A binder for this site on allophanate hydrolase-related protein, from Actinomycetes, has a mixed surface to satisfy. Hydrophobic side chains on strands and helices need covering, while nearby loops present prolines, charges and backbone groups that are costly to bury without a polar partner.

Target sequence: MGVFTQRGSSPVPPFASVTDATFLGPVRTAPRYRFWSFRDEFPGLEAVDADGWSVPGELYAVSYVVLRDRLLPLEPPELELSVIELADGSGSLSMRVRANVLAGAVEIRHPDGWLGHLAARNGS

Starting antibody Fv: VH: EVQLVESGGGVVQPGGSLRLSCAASGFTFSYYNMSWIRQAPGKGLEWVSGINWKGNITYYRDSVKGRFTISRDNSRKTLYLQMNSLRAEDTAVYYCARVVSGIMSSGYFSYWGQGTTVTVSS VL: DIVMTQTPLSLPVTPGEPASISCRSNQDLSNSINGLGVEWYLQKPGQSPRLLIYKVFIRASGVPDRFSGSGAGTDFTLRISRVEAEDVGVYYCMQSDFGLFTFGQGTKVDIK

Co-folded model of the target and the binder:
């Protein structure tokens, strides 16, 4: 029931009545992923055998009903639900890139992940 | 350039029906979730309905559930809003908007059309 | 349901001065999975709305750097560091909730 996201959300834990999601903390992927920007609108993870890195993100506990009905329907066609490996060796659900979608994507290496990439793009 | 052009607005009596269309160009329509937003005369913005890129999951504000139906035709690059059982409070300019979302994000409206006017009066 | 409350509803400004608009959520968004799902839009007179700020503080493409966003939890702010005449219009905050969207009431910014 853990879902890994790369939004760079606020670190302060509260209740959010907006969703049935419980913040579990900041985490990183195992060093087996590359990270890609699609149209500078959203990122995606690519599992790799070599030359990967540990991508920063956040872990949330959600119900399968919330995942199926609220989260997954909004995901773009370039991504698919998959099990990813976290830095501590545990597994989590997240969105990985589909096969053959990277031709228009731009690789992200920013150490702060997606929000760091977006902020650097704006010259901030 | 991204364009969204709404059409199908008009004057209709209470209880009547209208079908709005939004023609999309300048981007790959089938990659994006879409929404309808409305604005009553002299009032603020109000989200009405949304649909995912596949067209198989739809969302409605409570006040329009059961009366409005959002749909899309990806081959024709067109978003639709079927409005039935119209009420005076549905009078508004209706905007079509492109939604950006991904990686467990609910999204935001990156581009808006110019709107089409719906007037519900006797 | 999330309610976004804007203050002030009307904001007369003098060009060259700073301006701030507040948006308050009735629910704490700090660690929501969509906790940065707060946006700002500008609707200039006679025009459709335009995205200014997304994810609380990221400027949309082509938006001048005099606009900035900030906030967390329940309180979010749009700041204009030096108001220009072309900044008149109605500013809306918005919160997204996974396919559902809620706007604030709008703040009308006008030259004094």
């Amino acid at each position: 029931m853990g879902v890994f996201t790369q939004r760079g959300s606020s670190p302060v834990p509260p209740f959010a009545s907006v969703t049935d999601a419980t913040f579990l903390g900041p985490v990183r992927t195992a060093p087996r992923y590359r990270f890609w920007s699609f149209r500078d609108e959203f990122p995606g993870l690519e599992a790799v055998d070599a030359d990967g890195w540990s991508v920063p993100g956040e872990l949330y506990a959600v119900s399968y009903v919330v995942l199926r009905d609220r989260l997954l329907p909004l995901e773009p066609p370039e991504l698919e639900l998959s099990v990813i490996e976290l830095a501590d060796g545990s597994g989590s659900l997240s969105m990985r890139v589909r096969a053959n979608v990277l031709a228009g994507a731009v690789e992200i290496r920013h150490p702060d992940g997606w929000l760091g990439h977006l902020a650097a793009r704006n010259g901030s | 350039e991204v364009q969204l052009v709404e059409s199908g607005g008009g004057v209709v009596q209470p209880g009547g029906s209208l079908r709005l269309s939004c023609a999309a160009s300048g981007f790959t329509f089938s990659y994006y979730n879409m929404s309808w937003i409305r604005q009553a005369p002299g009032k603020g913005l109000e989200w009405v309905s949304g649909i995912n890129w596949k067209g198989n999951i739809t969302y409605y504000r409570d006040s329009v559930k059961g009366r409005f139906t959002i749909s899309r035709d990806n081959s024709r690059k067109t978003l639709y809003l079927q409005m039935n059982s119209l009420r005076a409070e549905d009078t508004a300019v209706y905007y079509c908007a492109r939604v950006v979302s991904g990686i467990m994000s609910s999204g935001y409206f990156s581009y808006w059309g110019q709107g089409t006017t719906v007037t519900v009066s006797s | 349901d999330i309610v976004m409350t804007q203050t002030p509803l009307s904001l007369p400004v003098t060009p060259g001065e700073p301006a701030s608009i507040s948006c308050r959520s009735n629910q704490d968004l700090s660690n929501s999975i969509n906790g940065l799902g707060v946006e700002w839009y500008l609707q200039k007179p006679g025009q459709s709305p335009r995205l200014l700020i997304y994810k609380v503080f990221i400027r949309a493409s082509g938006v001048p750097d005099r606009f900035s966003g900030s906030g967390a939890g329940t309180d979010f702010t749009l700041r204009i560091s030096r108001v220009e005449a072309e900044d008149v219009g109605v500013y809306y905050c918005m919160q997204s909730d996974f396919g559902l969207f809620t706007f604030g009431q709008g703040t009308k910014v006008d030259i004094k």

The structures and binding effects described here may be plausible, but all are computed and none is measured. Binder residues are marked HC (heavy chain) or LC (light chain), and unmarked residues are the target's. Numbering runs sequentially along each chain.

## Candidate 1

Q: What follows from HC N33I, LC D28E and LC F57L?

A: Predicted affinity decreases. HC Asn33 in CDR-H1 hydrogen-bonds to the Leu74 backbone, whereas isoleucine can only rest against that residue. HC Trp53 also loses its bond to the Glu75 backbone. New light-chain contacts with Phe15 and Ser9 apparently do not compensate.

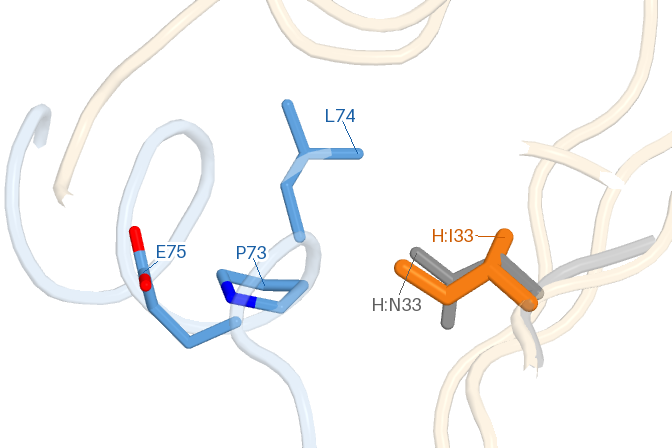
HC N33I near Pro73, Leu74 and Glu75, with the old side chain gray, the new one orange and target residues blue. These views use one predicted model apiece and draw its polar contacts as dashes; the description keeps to bonds found in a majority of the models.

## Candidate 2

Q: How do LC D28E, LC N31A and LC F57M fare?

A: They are predicted to weaken binding. In CDR-L1, LC Ala31 still touches Phe23 but gives up the asparagine's bond to the Val12 backbone and its packing against Pro13 and Pro14. The salt bridge from LC Asp97 to Arg70 also disappears.

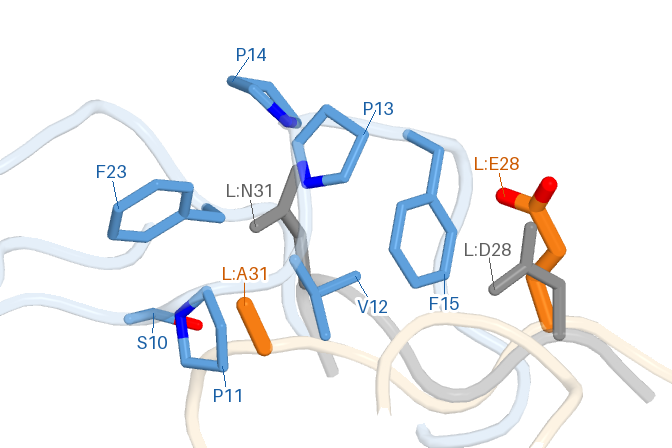
LC N31A and LC D28E beside Val12, Pro13, Pro14, Phe15 and Phe23.

## Candidate 3

Q: What about HC V100F with LC S30G?

A: The pair is predicted to be strongly deleterious. HC Phe100 in CDR-H3 reaches beyond Glu41 to Phe42 and Pro76, and the LC Gly30 backbone bonds to Arg7. However, HC Ser101 loses its bond to the Leu74 backbone, suggesting that the ring disturbs the loop.

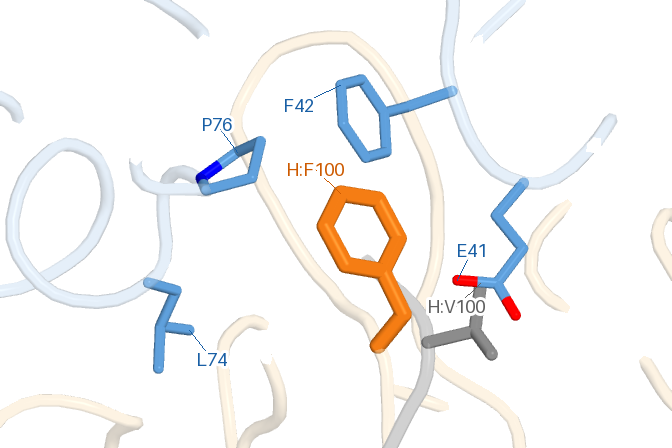
HC V100F among Glu41, Phe42, Leu74 and Pro76.

## Candidate 4

Q: What do HC W53E and LC S30H do?

A: Predicted affinity decreases sharply. The binder cannot be placed reliably, so its new contacts are unknown. HC Trp53 in CDR-H2 lies against Pro77 and bonds to the Glu75 backbone, roles that a charged glutamate probably fills poorly.

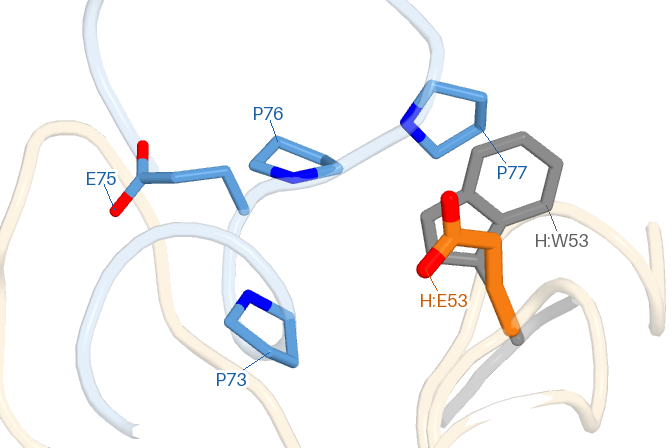
HC W53E near Glu75, Pro76 and Pro77.

## Candidate 5

Q: And HC N52M with LC S30H and LC I33L?

A: These swaps are predicted to weaken binding greatly, again with too uncertain a structure to show why. Methionine lacks the amide with which HC Asn52 bonds to the Pro73 backbone. Both uncertain candidates contain LC His30, which makes it a suspect only.

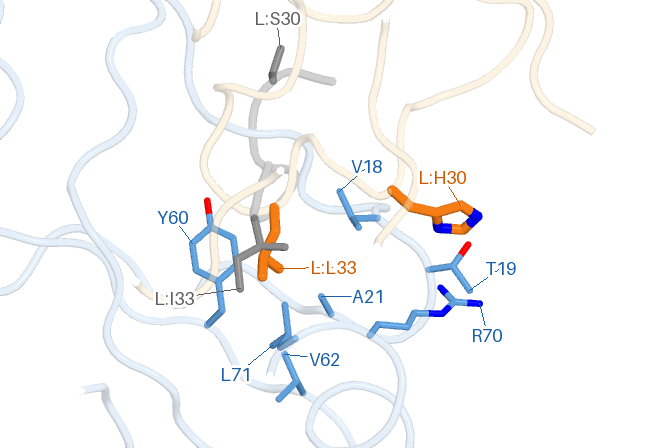
LC I33L and LC S30H with Thr19, Ala21, Tyr60 and Leu71.

## Candidate 6

Q: What is the effect of HC N52Q and LC I33N?

A: Predicted affinity decreases steeply. HC Gln52 keeps the Pro73 bond, but LC Asn33 contacts Ser10 in place of Arg7 and Tyr60, and the binder shifts. Losing a hydrophobic side chain beside Tyr60 may loosen CDR-L1.

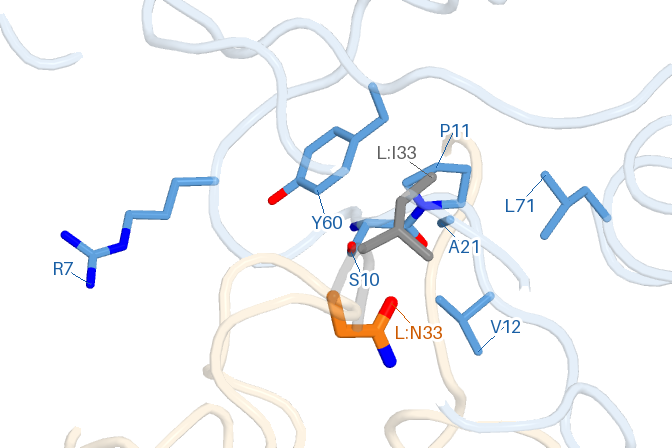
LC I33N with Arg7, Ser10 and Tyr60.

## Candidate 7

Q: How do LC Q27S and LC N31W fare?

A: They are predicted to strengthen binding and are carried into the working design. LC Trp31 gives up the asparagine's hydrogen bond and lies against Val12, Pro13 and Ala16, a nonpolar stretch that plausibly suits its ring. LC Ser27 only grazes Val18, though neither swap is tested alone.

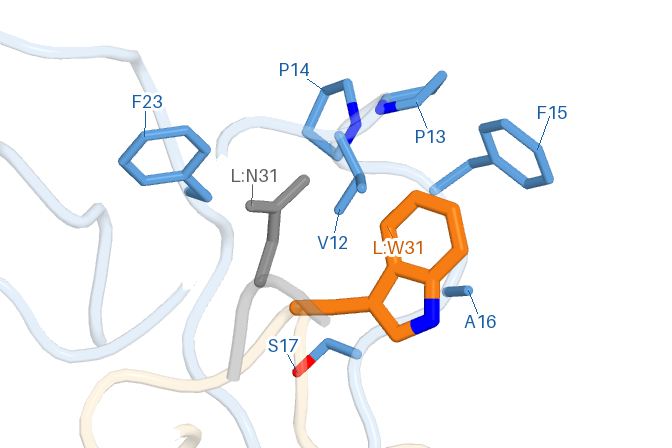
LC N31W beside Val12, Pro13, Ala16 and Phe23.

## Candidate 8

Q: What follows from HC W53Y and LC K55L?

A: Predicted affinity decreases relative to the new working design. HC Tyr53 retains Pro77 but loses Pro76 and the Glu75 backbone bond, which may require tryptophan's ring NH. LC Trp31 also slips off Val12 and Pro13. LC Leu55, like the lysine, only brushes the helix around Leu115.

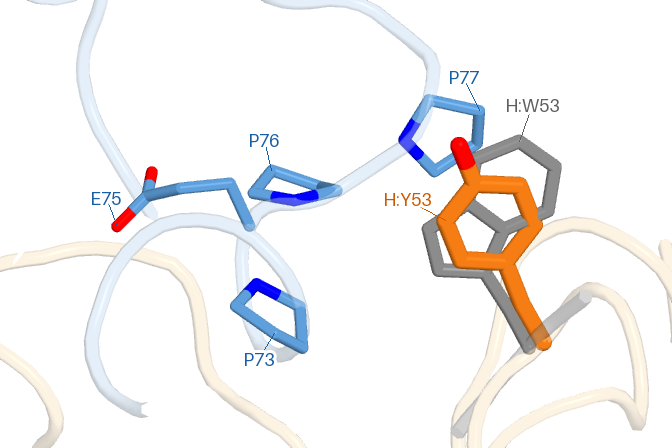
HC W53Y near Glu75, Pro76 and Pro77.

## Candidate 9

Q: What do LC I33F and LC F98W do?

A: They are predicted to be strongly deleterious. LC Ile33 now nestles against Thr5, Tyr60 and Leu71, whereas phenylalanine finds no lasting contact. In CDR-L3, LC Trp98 keeps Leu71 and gains a backbone bond to Arg70, but stops packing against Thr19 and Arg70. The larger rings may not fit together near Leu71.

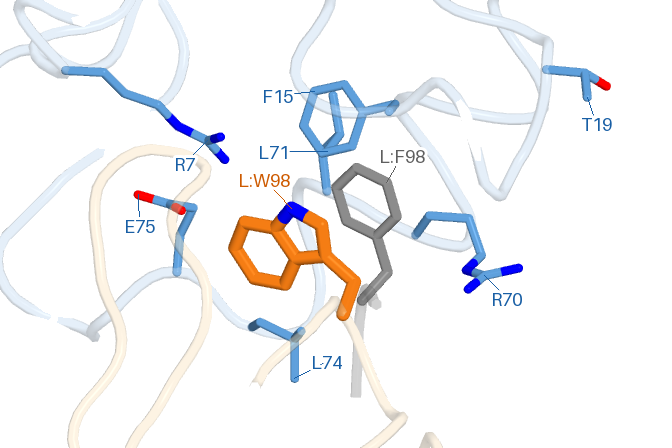
LC F98W among Thr19, Arg70 and Leu71.

## Candidate 10

Q: What about HC S101F with LC R59Q?

A: A large decrease in affinity is predicted. HC Phe101 trades serine's Leu74 backbone bond for nonpolar contact with Pro11 and Leu74, and the binder shifts, perhaps to accommodate the ring. In CDR-L2, LC Gln59 lacks the arginine's side-chain bond to the Asn122 backbone.

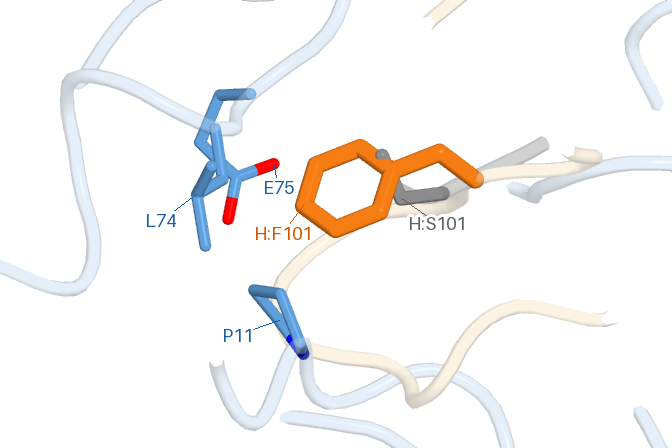
HC S101F with Pro11, Leu74 and Glu75.

## Candidate 11

Q: How do HC W53F and LC S30G fare?

A: They are predicted to weaken binding greatly. HC Phe53 touches Pro77, but its ring has no donor for the Glu75 backbone. Every replacement of HC Trp53 accompanies a setback, suggesting that both its shape and its NH matter. LC S30G, shared with candidate 3, may also contribute.

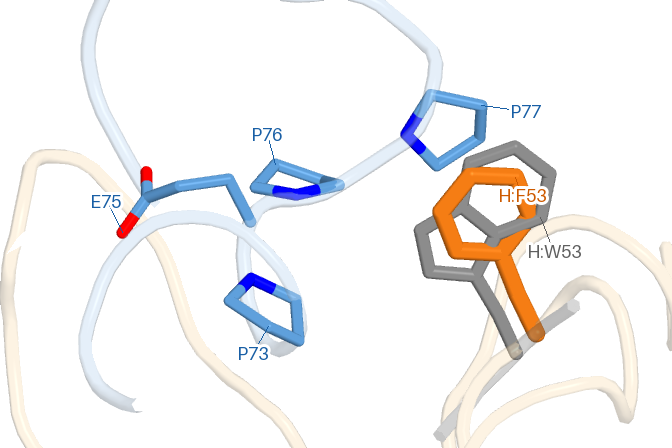
HC W53F near Glu75, Pro76 and Pro77.

## Candidate 12

Q: What is the effect of LC W31L and LC I33L?

A: Predicted affinity increases, and both swaps join the working design. LC Leu31 forgoes the tryptophan's packing and bonds backbone to backbone with Thr19. LC Leu33 touches Ala21 and Tyr60 while its backbone bonds to Arg7. The leucines may let CDR-L1 settle where its main chain finds partners.

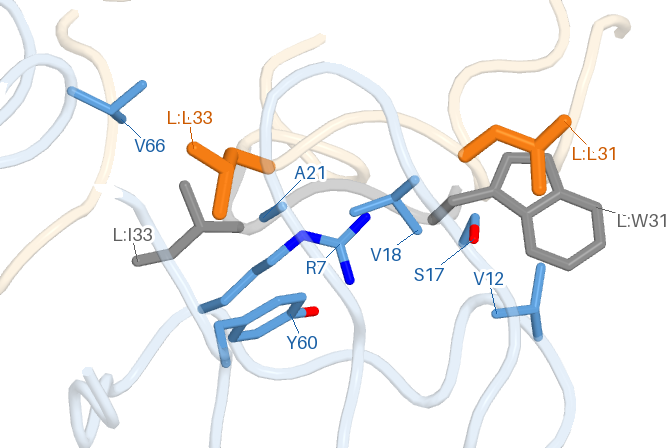
LC W31L and LC I33L with Arg7, Val12, Ala21 and Tyr60.

## Candidate 13

Q: What do HC Y32S, HC I103W and LC G35S do?

A: They are predicted to be beneficial, and all are kept. Where HC Ile103 touches Gln6 and Pro43, tryptophan reaches Phe4, Thr5, Phe35, Pro43, Leu45 and Met95. Its backbone keeps the Glu75 bond and adds one to Thr5. LC Ser35 bonds to the Arg7 backbone, while HC Ser32 gives up the tyrosine's bonds to Arg39 and Glu41. Filling a largely hydrophobic pocket plausibly outweighs that loss, but the swaps cannot be credited separately.

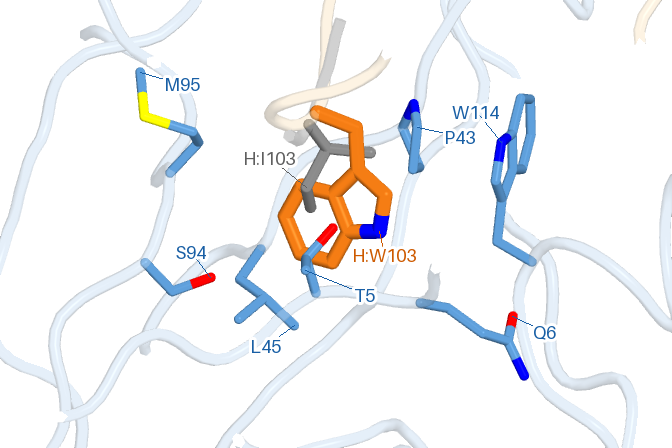
HC I103W among Thr5, Pro43, Leu45 and Met95.

## Candidate 14

Q: What follows from HC Y31F, LC Y54R and LC F57I?

A: They are predicted to be roughly neutral and are not kept. HC Phe31 covers Pro77 and Glu78 as tyrosine does, so the hydroxyl seems dispensable. LC Arg54 preserves the bond to the Asp40 backbone, and the LC Ile57 backbone still bonds to Asn122.

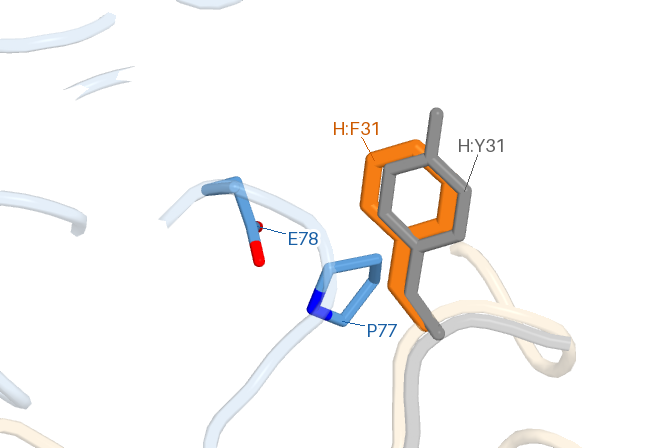
HC Y31F beside Pro77 and Glu78.

## Candidate 15

Q: And HC I57L with LC Y54E?

A: Predicted affinity is about unchanged, and the working design stands. HC Leu57 covers Pro73 as isoleucine does. In the framework, LC Glu54 loses the Asp40 bond and only skims Arg121, suggesting that this bond adds little.

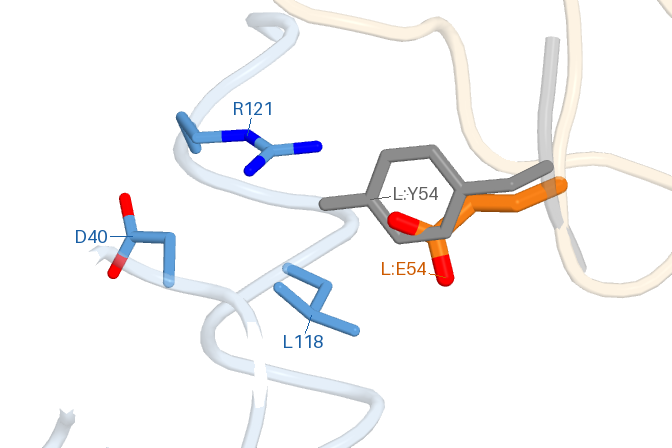
LC Y54E near Asp40, Leu118 and Arg121.

## Candidate 16

Q: How do HC G102P and LC F57S fare?

A: They are predicted to weaken binding greatly. HC Pro102 meets Phe42, but neighbouring HC Trp103 loses Phe4, Phe35 and Pro43. Glycine's flexibility may be what lets the tryptophan seat fully. LC Ser57 also loses the Ala119 contact and the Asn122 bond.

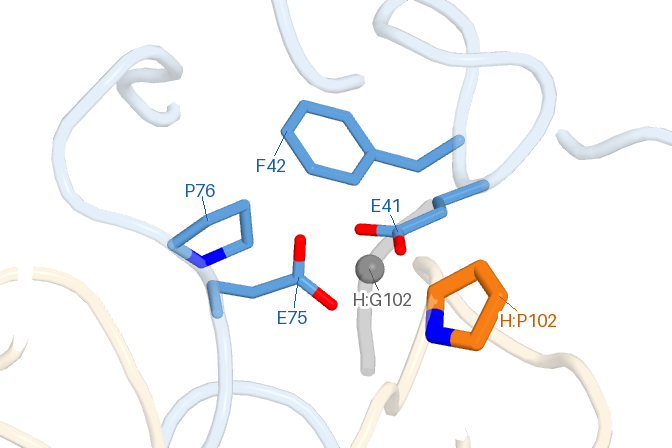
HC G102P among Glu41, Phe42, Glu75 and Pro76.

## What the target wants

The best design overall is candidate 13, which includes the swaps retained from candidates 7 and 12 and is predicted to bind far more strongly than the start.

Final sequence: VH: EVQLVESGGGVVQPGGSLRLSCAASGFTFSYSNMSWIRQAPGKGLEWVSGINWKGNITYYRDSVKGRFTISRDNSRKTLYLQMNSLRAEDTAVYYCARVVSGWMSSGYFSYWGQGTTVTVSS VL: DIVMTQTPLSLPVTPGEPASISCRSNSDLSLSLNSLGVEWYLQKPGQSPRLLIYKVFIRASGVPDRFSGSGAGTDFTLRISRVEAEDVGVYYCMQSDFGLFTFGQGTKVDIK

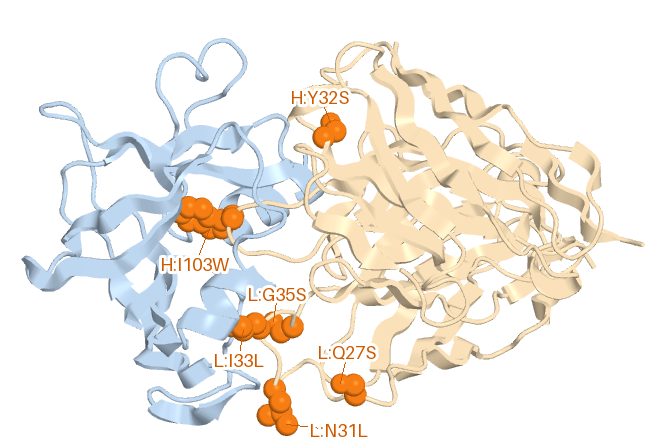
The final complex, with the target pale blue, the binder pale orange and side chains that differ from the start as orange spheres.

Because the swaps come in groups, preferences at single positions are inferences. The predictions favor a hydrophobic CDR-H3 anchor: HC Trp103 in the pocket lined by Phe35 and Leu45, HC Met104 against Val3, Leu71 and Met95, and flexible HC Gly102 beside them. Along the Leu74 and Glu75 backbone, they favor the hydrogen-bonding side chains of HC Asn33 and HC Trp53.

On the light chain, they favor aliphatic LC Leu31 and LC Leu33 near Thr19 and Ala21, with small, polar LC Ser35 at Arg7. Acidic LC Asp97 and aromatic LC Phe98 meet Arg70, while LC Phe57 and LC Ile58 cover Ala119 and Leu118. HC positions 31 and 57 and LC position 54 appear tolerant of the swaps tried.

The predictions disfavor rings at HC positions 100 and 101, proline at HC position 102, replacing HC Trp53, glycine or histidine at LC position 30, and asparagine or phenylalanine at LC position 33.